The starting design was an 84-residue minibinder whose two helices lay against a largely helical WXG100 family type VII secretion target from a Lachnospiraceae bacterium.

Target sequence: MALEVKYEEIRANVIAKLEELSDEMITNLGTLDGIVGEIPGCAEGDVITAYINEYETIVADVYSKVNSGISQYCGQLESVCAEFEKVDTEMQSQIGGN

Starting design: MLEELMDKIEEVQGKAFKVVDEMEEAAEEARELFEDVDDDDDDDETLEGALEIDLDILRAMVGAMLRWIVLFRKMKSYAEKEES

The predicted pose of the binder on its target:
Amino acid sequence: MALEVKYEEIRANVIAKLEELSDEMITNLGTLDGIVGEIPGCAEGDVITAYINEYETIVADVYSKVNSGISQYCGQLESVCAEFEKVDTEMQSQIGGN
Amino acid sequence: MLEELMDKIEEVQGKAFKVVDEMEEAAEEARELFEDVDDDDDDDETLEGALEIDLDILRAMVGAMLRWIVLFRKMKSYAEKEES
Repeated sequence: MALEVKYEEIRANVIAKLEELSDEMITNLGTLDGIVGEIPGCAEGDVITAYINEYETIVADVYSKVNSGISQYCGQLESVCAEFEKVDTEMQSQIGGN
Repeated sequence: MLEELMDKIEEVQGKAFKVVDEMEEAAEEARELFEDVDDDDDDDETLEGALEIDLDILRAMVGAMLRWIVLFRKMKSYAEKEES
């Protein structure tokens, strides 16, 4: 029972929380991209254009890490939860099974 | 104008770092919930692999975000020269 509660806490409080935070990061990244995209309207020049392009490259890199990295981590956490759930189920079966 | 955009960028970068702080807290909660089993668990490389991956993901995100800080300082310096 205690192990079963720990699995549900991880699924509900960690995995769901990380998905919420991923959405917040994606929103922040979109806002950054929008603000940086406004810079050409306020400033012109090859140097600032190069900085803008590099900044947007970094935004895309973080976006990719959030979308694939957090999903991968949540998948790994679920796999670990399933492994502990399997052990708990086997222990209950041994106790309750004839 | 440009100064305002730099101020907005700095504000949103701060929000992004706060999000990573909260992600680190969530990952730490996962570790804490596994501690009673993890230290004595014969669950091998699967558990160690999962815990190692979460560190790599967070480190990679922080590394990318630190590049923002360096680049932002260059952009801010350039913007100050343009306005002077």

All structures and outcomes here were computed, and no affinity measurement supports them. The binder's first helix ran along a mostly nonpolar strip of the target, from Ile39 past Leu32, Met25 and Leu18 to Ile10, and its Gln13 formed a hydrogen bond with target Tyr55. The second helix returned past target Val80, Tyr73 and Val66 to Tyr51, setting binder Trp68 among target Leu29, Leu32, Tyr55, Ile58, Val59 and Val62.

The first candidate, D54T, was favored by the calculation and became the working design. In the binder's second helix, both aspartate and threonine lay against target Tyr73, and binder Ala50 now reached that ring too. A neutral side chain with a methyl group probably suited the aromatic surface better than a carboxylate, which is costly to shield from water.

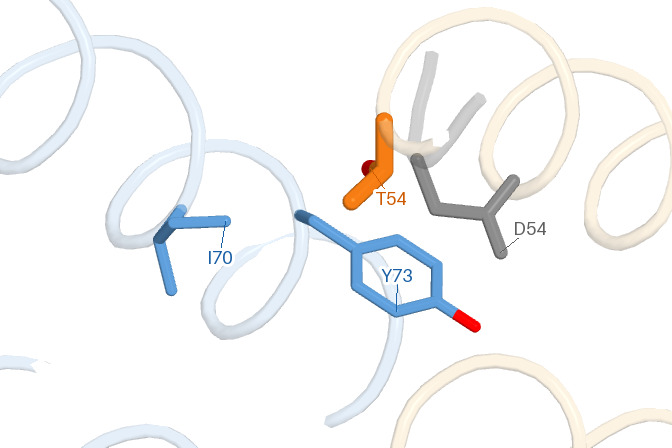
D54T near target Ile70 and Tyr73, with the old side chain in gray, the new one in orange and target residues in blue. Here and below, any dashes link polar atoms that lie close in one sampled model; some don't hold up in repeat predictions, and the text doesn't count them.

I57G was disfavored relative to this working design. Isoleucine in the second helix had rested against target Lys65, which glycine only grazed. Although binder Thr54 gained contact with target Gly69 and Ile70, the loss of nonpolar surface and the added flexibility within a helix plausibly outweighed this.

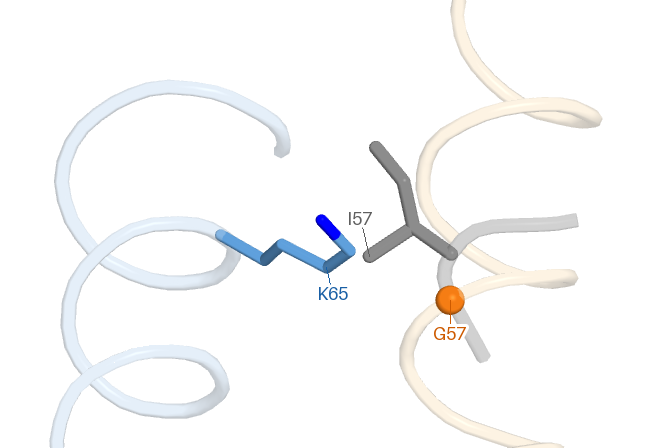
I57G near target Lys65, with the old binder overlaid on the new pose.

The calculation disfavored I9Y+D36N. In the first helix, tyrosine kept isoleucine's contacts with target Ile35, Val36 and Tyr55 and added Leu32, but binder Gln13 lost its hydrogen bond to target Tyr55. Loop residue 36 was peripheral before and after. The larger ring may have crowded the site, though the substitutions were not tested separately.

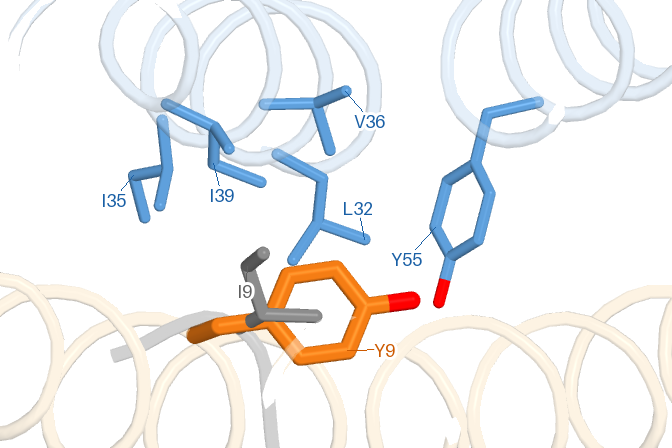
I9Y among target Leu32, Ile35, Val36, Ile39 and Tyr55.

M1F was also disfavored. Both side chains at the binder's N-terminus met target Cys42, so the aromatic ring found no new partner. Distant contacts were gained and lost, without clearly explaining the result.

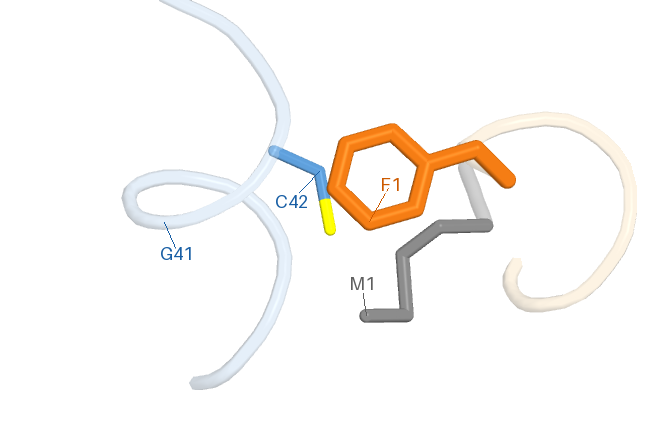
M1F beside target Gly41 and Cys42.

The candidate A16L+L47A was disfavored by the calculation. In the first helix, leucine extended alanine's contact with target Met25 to Asn28 and Leu29. In the second, alanine gave up leucine's contact with target Val80 and only brushed Tyr73. Crowding at the first site, lost packing at the second, or both could have been responsible.

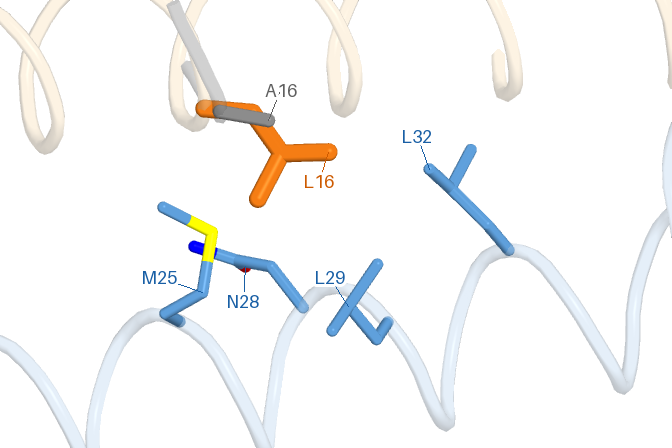
A16L near target Met25, Asn28, Leu29 and Leu32.

V37T left the prediction essentially unchanged and was not retained. This loop valine had only skimmed target Val5, and threonine had no consistent partner. An added hydroxyl at the edge of the interface could probably remain hydrated at little cost.

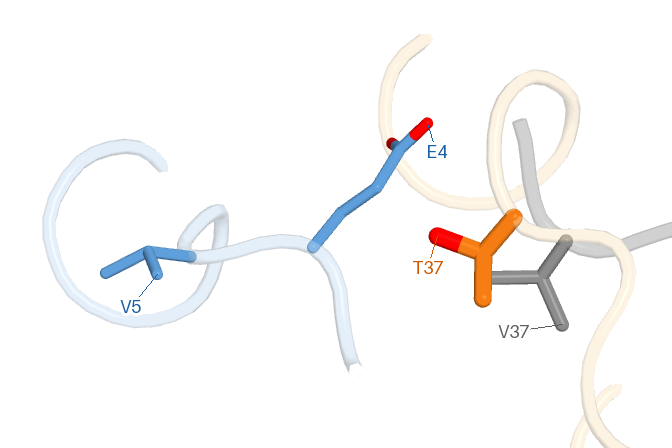
V37T near target Glu4 and Val5.

D43S+L47F was neither favored nor disfavored, so the working design stood. Both sites were in the second helix, where residue 43 made no lasting target contact in either form. Phenylalanine exchanged leucine's contact with target Val80 for Tyr73 and Leu77, apparently trading one nonpolar patch for another.

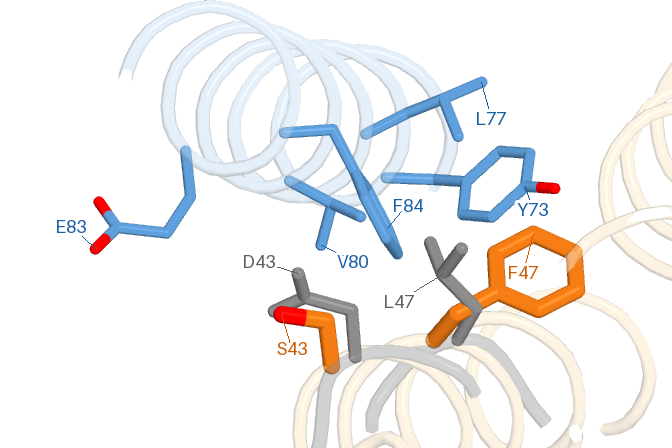
D43S+L47F with target Tyr73, Leu77, Val80, Glu83 and Phe84.

L33V+F34L made no appreciable difference and was set aside. Near the end of the first helix, residue 33 kept target Ile10 while exchanging Glu9 for Lys6. Leucine at 34 also kept target Ile10, but no longer reached Leu77 or Val80 as phenylalanine had. This region seemed to tolerate smaller nonpolar side chains.

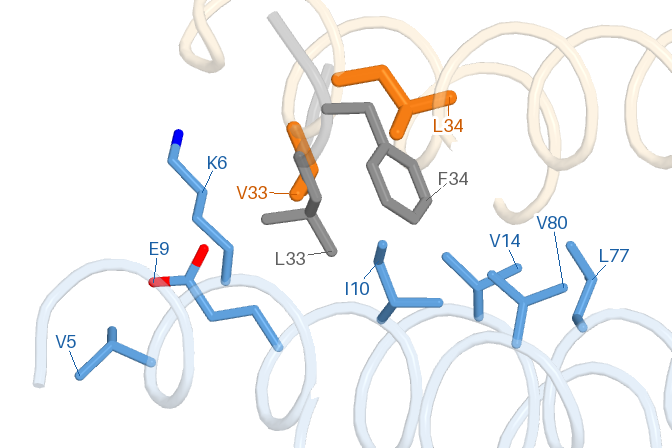
L33V+F34L near target Lys6, Glu9, Ile10, Leu77 and Val80.

A27P+W68L was disfavored by the calculation. Alanine in the first helix had contacted target Tyr73 and formed a backbone hydrogen bond with it, and proline did neither. Leucine at 68 retained target Tyr55, Ile58 and Val59 but fell short of Leu29 and Leu32, and binder Gln13 lost its hydrogen bond. Either a helix distorted by proline or a pocket left underfilled could explain the outcome.

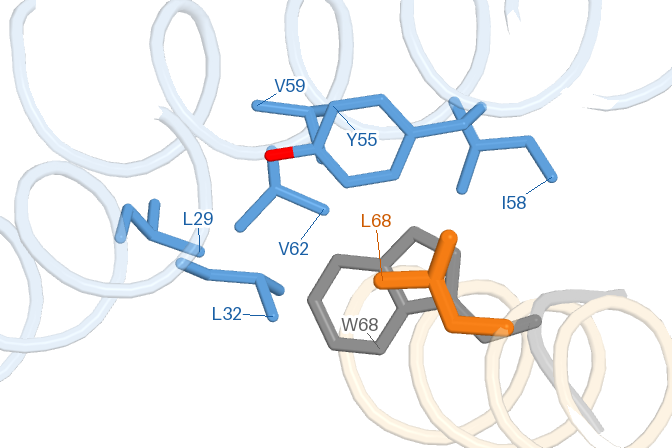
W68L among target Leu29, Leu32, Tyr55, Ile58, Val59 and Val62.

The calculation was indifferent to E29W+F34V, which was not kept. In the first helix, tryptophan broadened glutamate's contact with target Val14 to include Glu9 and Asn13, while valine at 34 lost all of phenylalanine's regular contacts. The effects may have offset one another, or both positions may have mattered little.

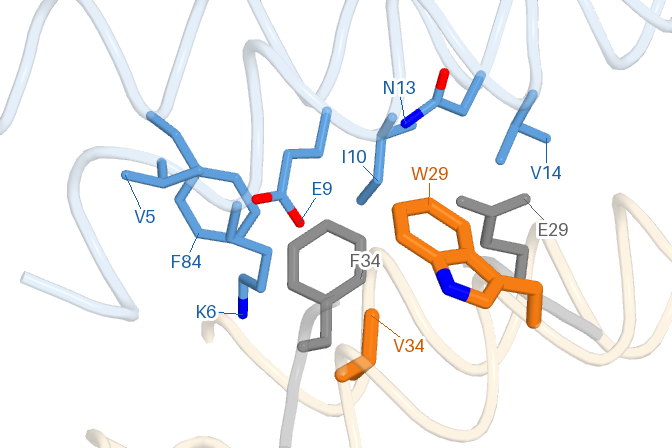
E29W+F34V near target Glu9, Ile10, Asn13, Val14 and Phe84.

A16T+L47I came out level with the working design and was likewise dropped. Threonine met target Met25 as alanine had, and isoleucine kept Val80 while adding Leu77. Taken with the earlier pairs, this was consistent with a preference for a small residue at binder position 16, a sizeable hydrophobic one at 47, or both.

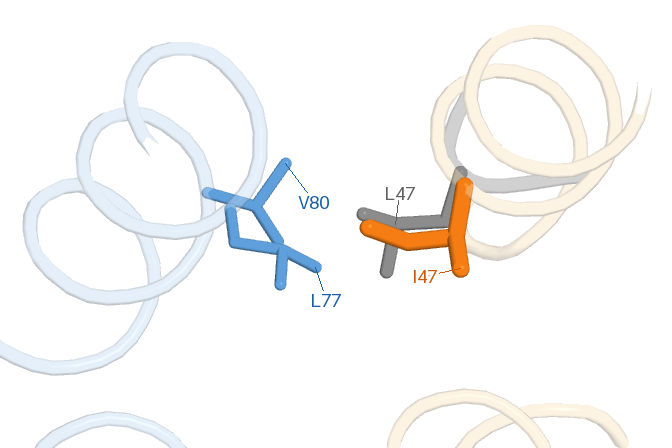
L47I beside target Leu77 and Val80.

M61I was neutral in the calculation and was not adopted. In the middle of the second helix, isoleucine preserved methionine's contacts with target Lys65 and Val66 and added Val62. The two similarly sized hydrophobic side chains appeared interchangeable here.

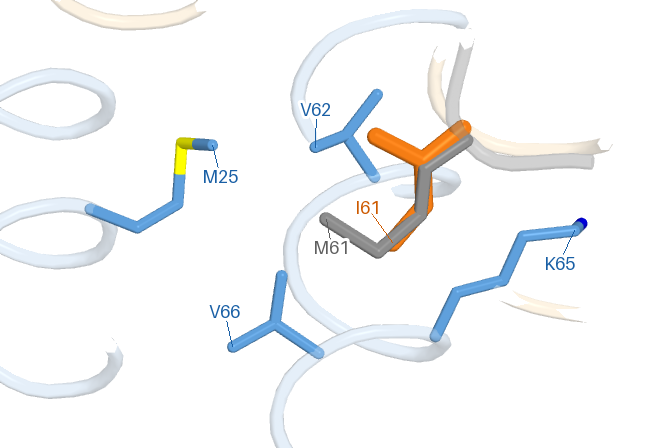
M61I near target Met25, Val62, Lys65 and Val66.

The calculation disfavored Q13E+K15R, both in the first helix. Glutamate kept glutamine's hydrogen bond to target Tyr55 but no longer packed against it, while residue 15 stayed at the fringe of target Asn28. A negative charge beside this nonpolar region of an acidic target was a plausible cause, although it was not isolated.

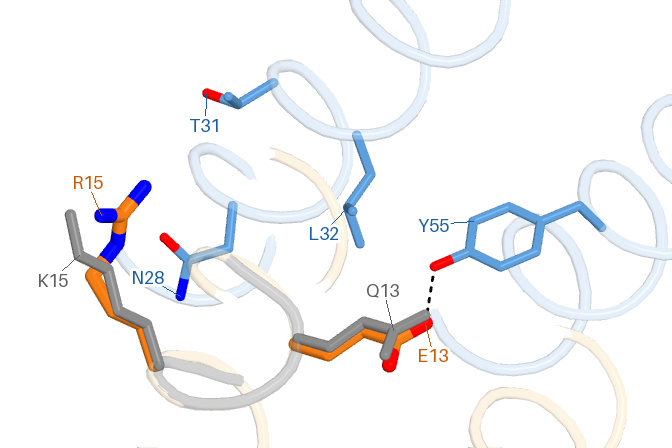
Q13E+K15R near target Asn28, Thr31, Leu32 and Tyr55.

A26T had little predicted effect and was not retained. Threonine in the first helix kept alanine's contacts with target Lys17 and Leu18 and added Val14. There seemed to be room for a slightly larger side chain, but no benefit from it.

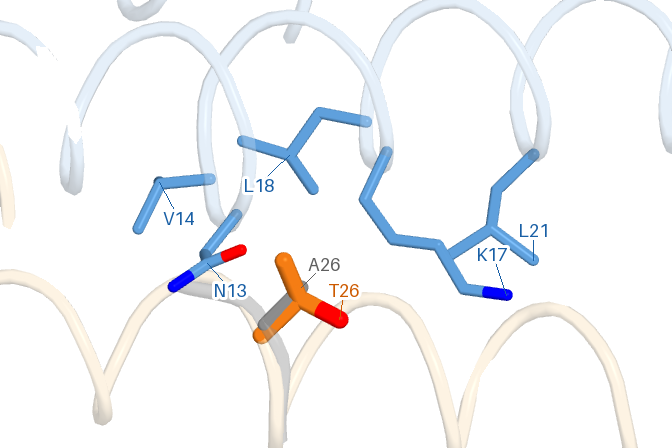
A26T near target Asn13, Val14, Lys17, Leu18 and Leu21.

L5V was neither favored nor disfavored, and leucine stayed. Near the start of the first helix, the shorter valine held on to target Ile35 but lost Glu38 and Ile39, suggesting that those particular contacts contributed little.

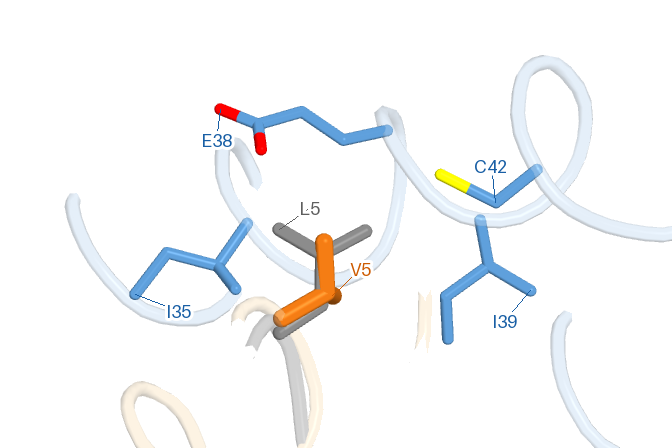
L5V near target Ile35, Glu38, Ile39 and Cys42.

D36A+W68Q was disfavored. Alanine in the loop gave up only a glancing contact with target Glu4. Glutamine at 68 retained target Tyr55 and Ile58 but lost tryptophan's contacts with Leu29, Leu32 and Val59, and binder Gln13 again lost its hydrogen bond. Both replacements of binder Trp68 had thus accompanied a poorer prediction, suggesting that the pocket needed a large nonpolar ring, though neither was tested alone.

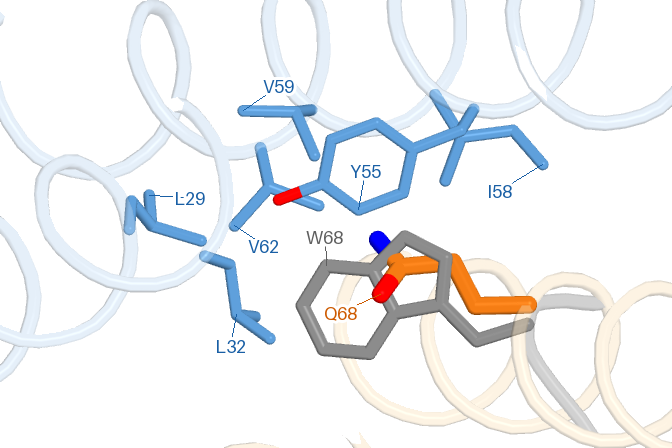
W68Q among target Leu29, Leu32, Tyr55, Ile58, Val59 and Val62.

K8R+A27L was favored by the calculation and became the working design, with D54T retained. In the first helix, arginine kept lysine's contact with target Ile35 and added a salt bridge to Glu38. Leucine at 27 remained against target Tyr73, without alanine's backbone hydrogen bond, and binder Glu22 gained a salt bridge to target Lys17. Charge pairing and a larger nonpolar side chain at the ring could each have helped. Losing that hydrogen bond was therefore unlikely to explain, on its own, the earlier result with proline.

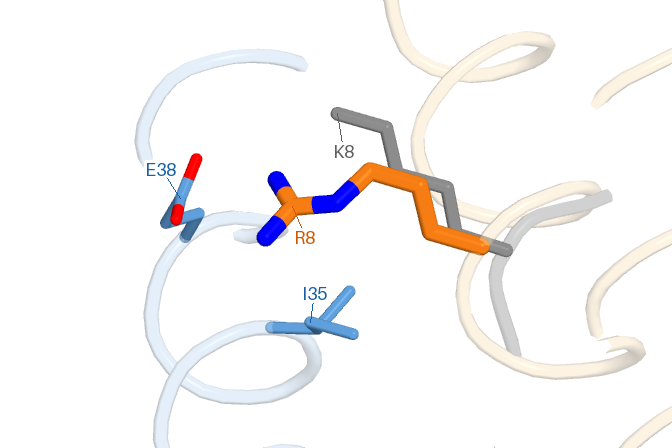
K8R beside target Ile35 and Glu38.

F34L+F72M was favored over that new working design, and both substitutions were carried forward. Leucine at 34 kept target Ile10 and lost Leu77. In the second helix, phenylalanine at 72 had made no consistent target contact, and methionine only brushed Tyr55, while nearby binder Met75 gained target Ile52. The flexible methionine may have let this region settle, but the contacts offered no clear explanation. F34L had earlier been part of a neutral pair, and neither substitution could be credited alone.

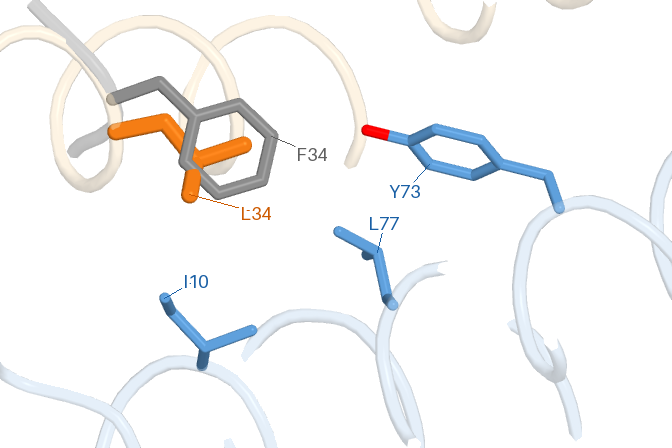
F34L near target Ile10, Tyr73 and Leu77.

The best design overall carried K8R+A27L+F34L+D54T+F72M. The calculation favored it over the starting design by a wide margin and modelled its interface with confidence.

Final design: MLEELMDRIEEVQGKAFKVVDEMEEALEEARELLEDVDDDDDDDETLEGALEITLDILRAMVGAMLRWIVLMRKMKSYAEKEES

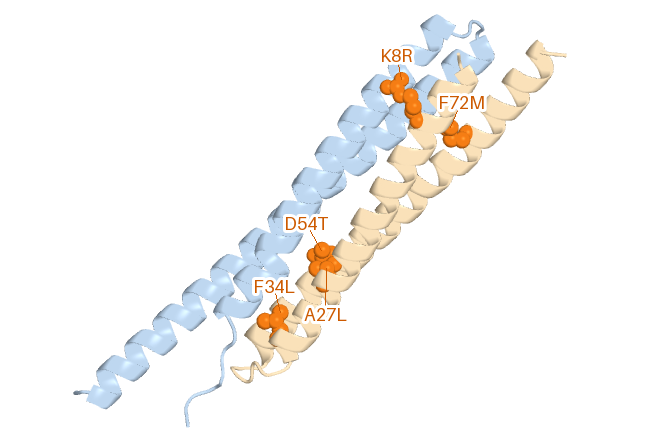
The whole final complex, with the target in pale blue, the binder in pale orange and the side chains that differ from the start as orange spheres.

Overall, the predictions favored a long nonpolar interface with polar pairings along its edges. At its core were binder Trp68, filling the pocket around target Leu29, Leu32, Tyr55, Ile58 and Val59, and binder Ile9 and Gln13, which supplied compact aliphatic packing and a neutral hydrogen-bonding partner for target Tyr55. At target Tyr73, the favored designs presented uncharged side chains, threonine at binder position 54 and leucine at 27. Binder Ile57 covered target Lys65 and Gly69, while binder Arg8 and Glu22 paired with target Glu38 and Lys17. Binder Val12, Val19, Met23, Leu71 and Met75 extended the packing but were never varied.

The predictions tolerated smaller nonpolar residues at binder positions 5, 33 and 34, threonine at 16 and 26, and other sizeable hydrophobic residues at 47 and 61. Extra contacts alone did not ensure a better prediction. The calculation argued against glycine at 57 and phenylalanine at 1. On the less direct evidence of paired substitutions, it also argued against shrinking binder Trp68, placing proline at 27 or a negative charge at 13, enlarging residue 9 to tyrosine, and combining leucine at 16 with alanine at 47.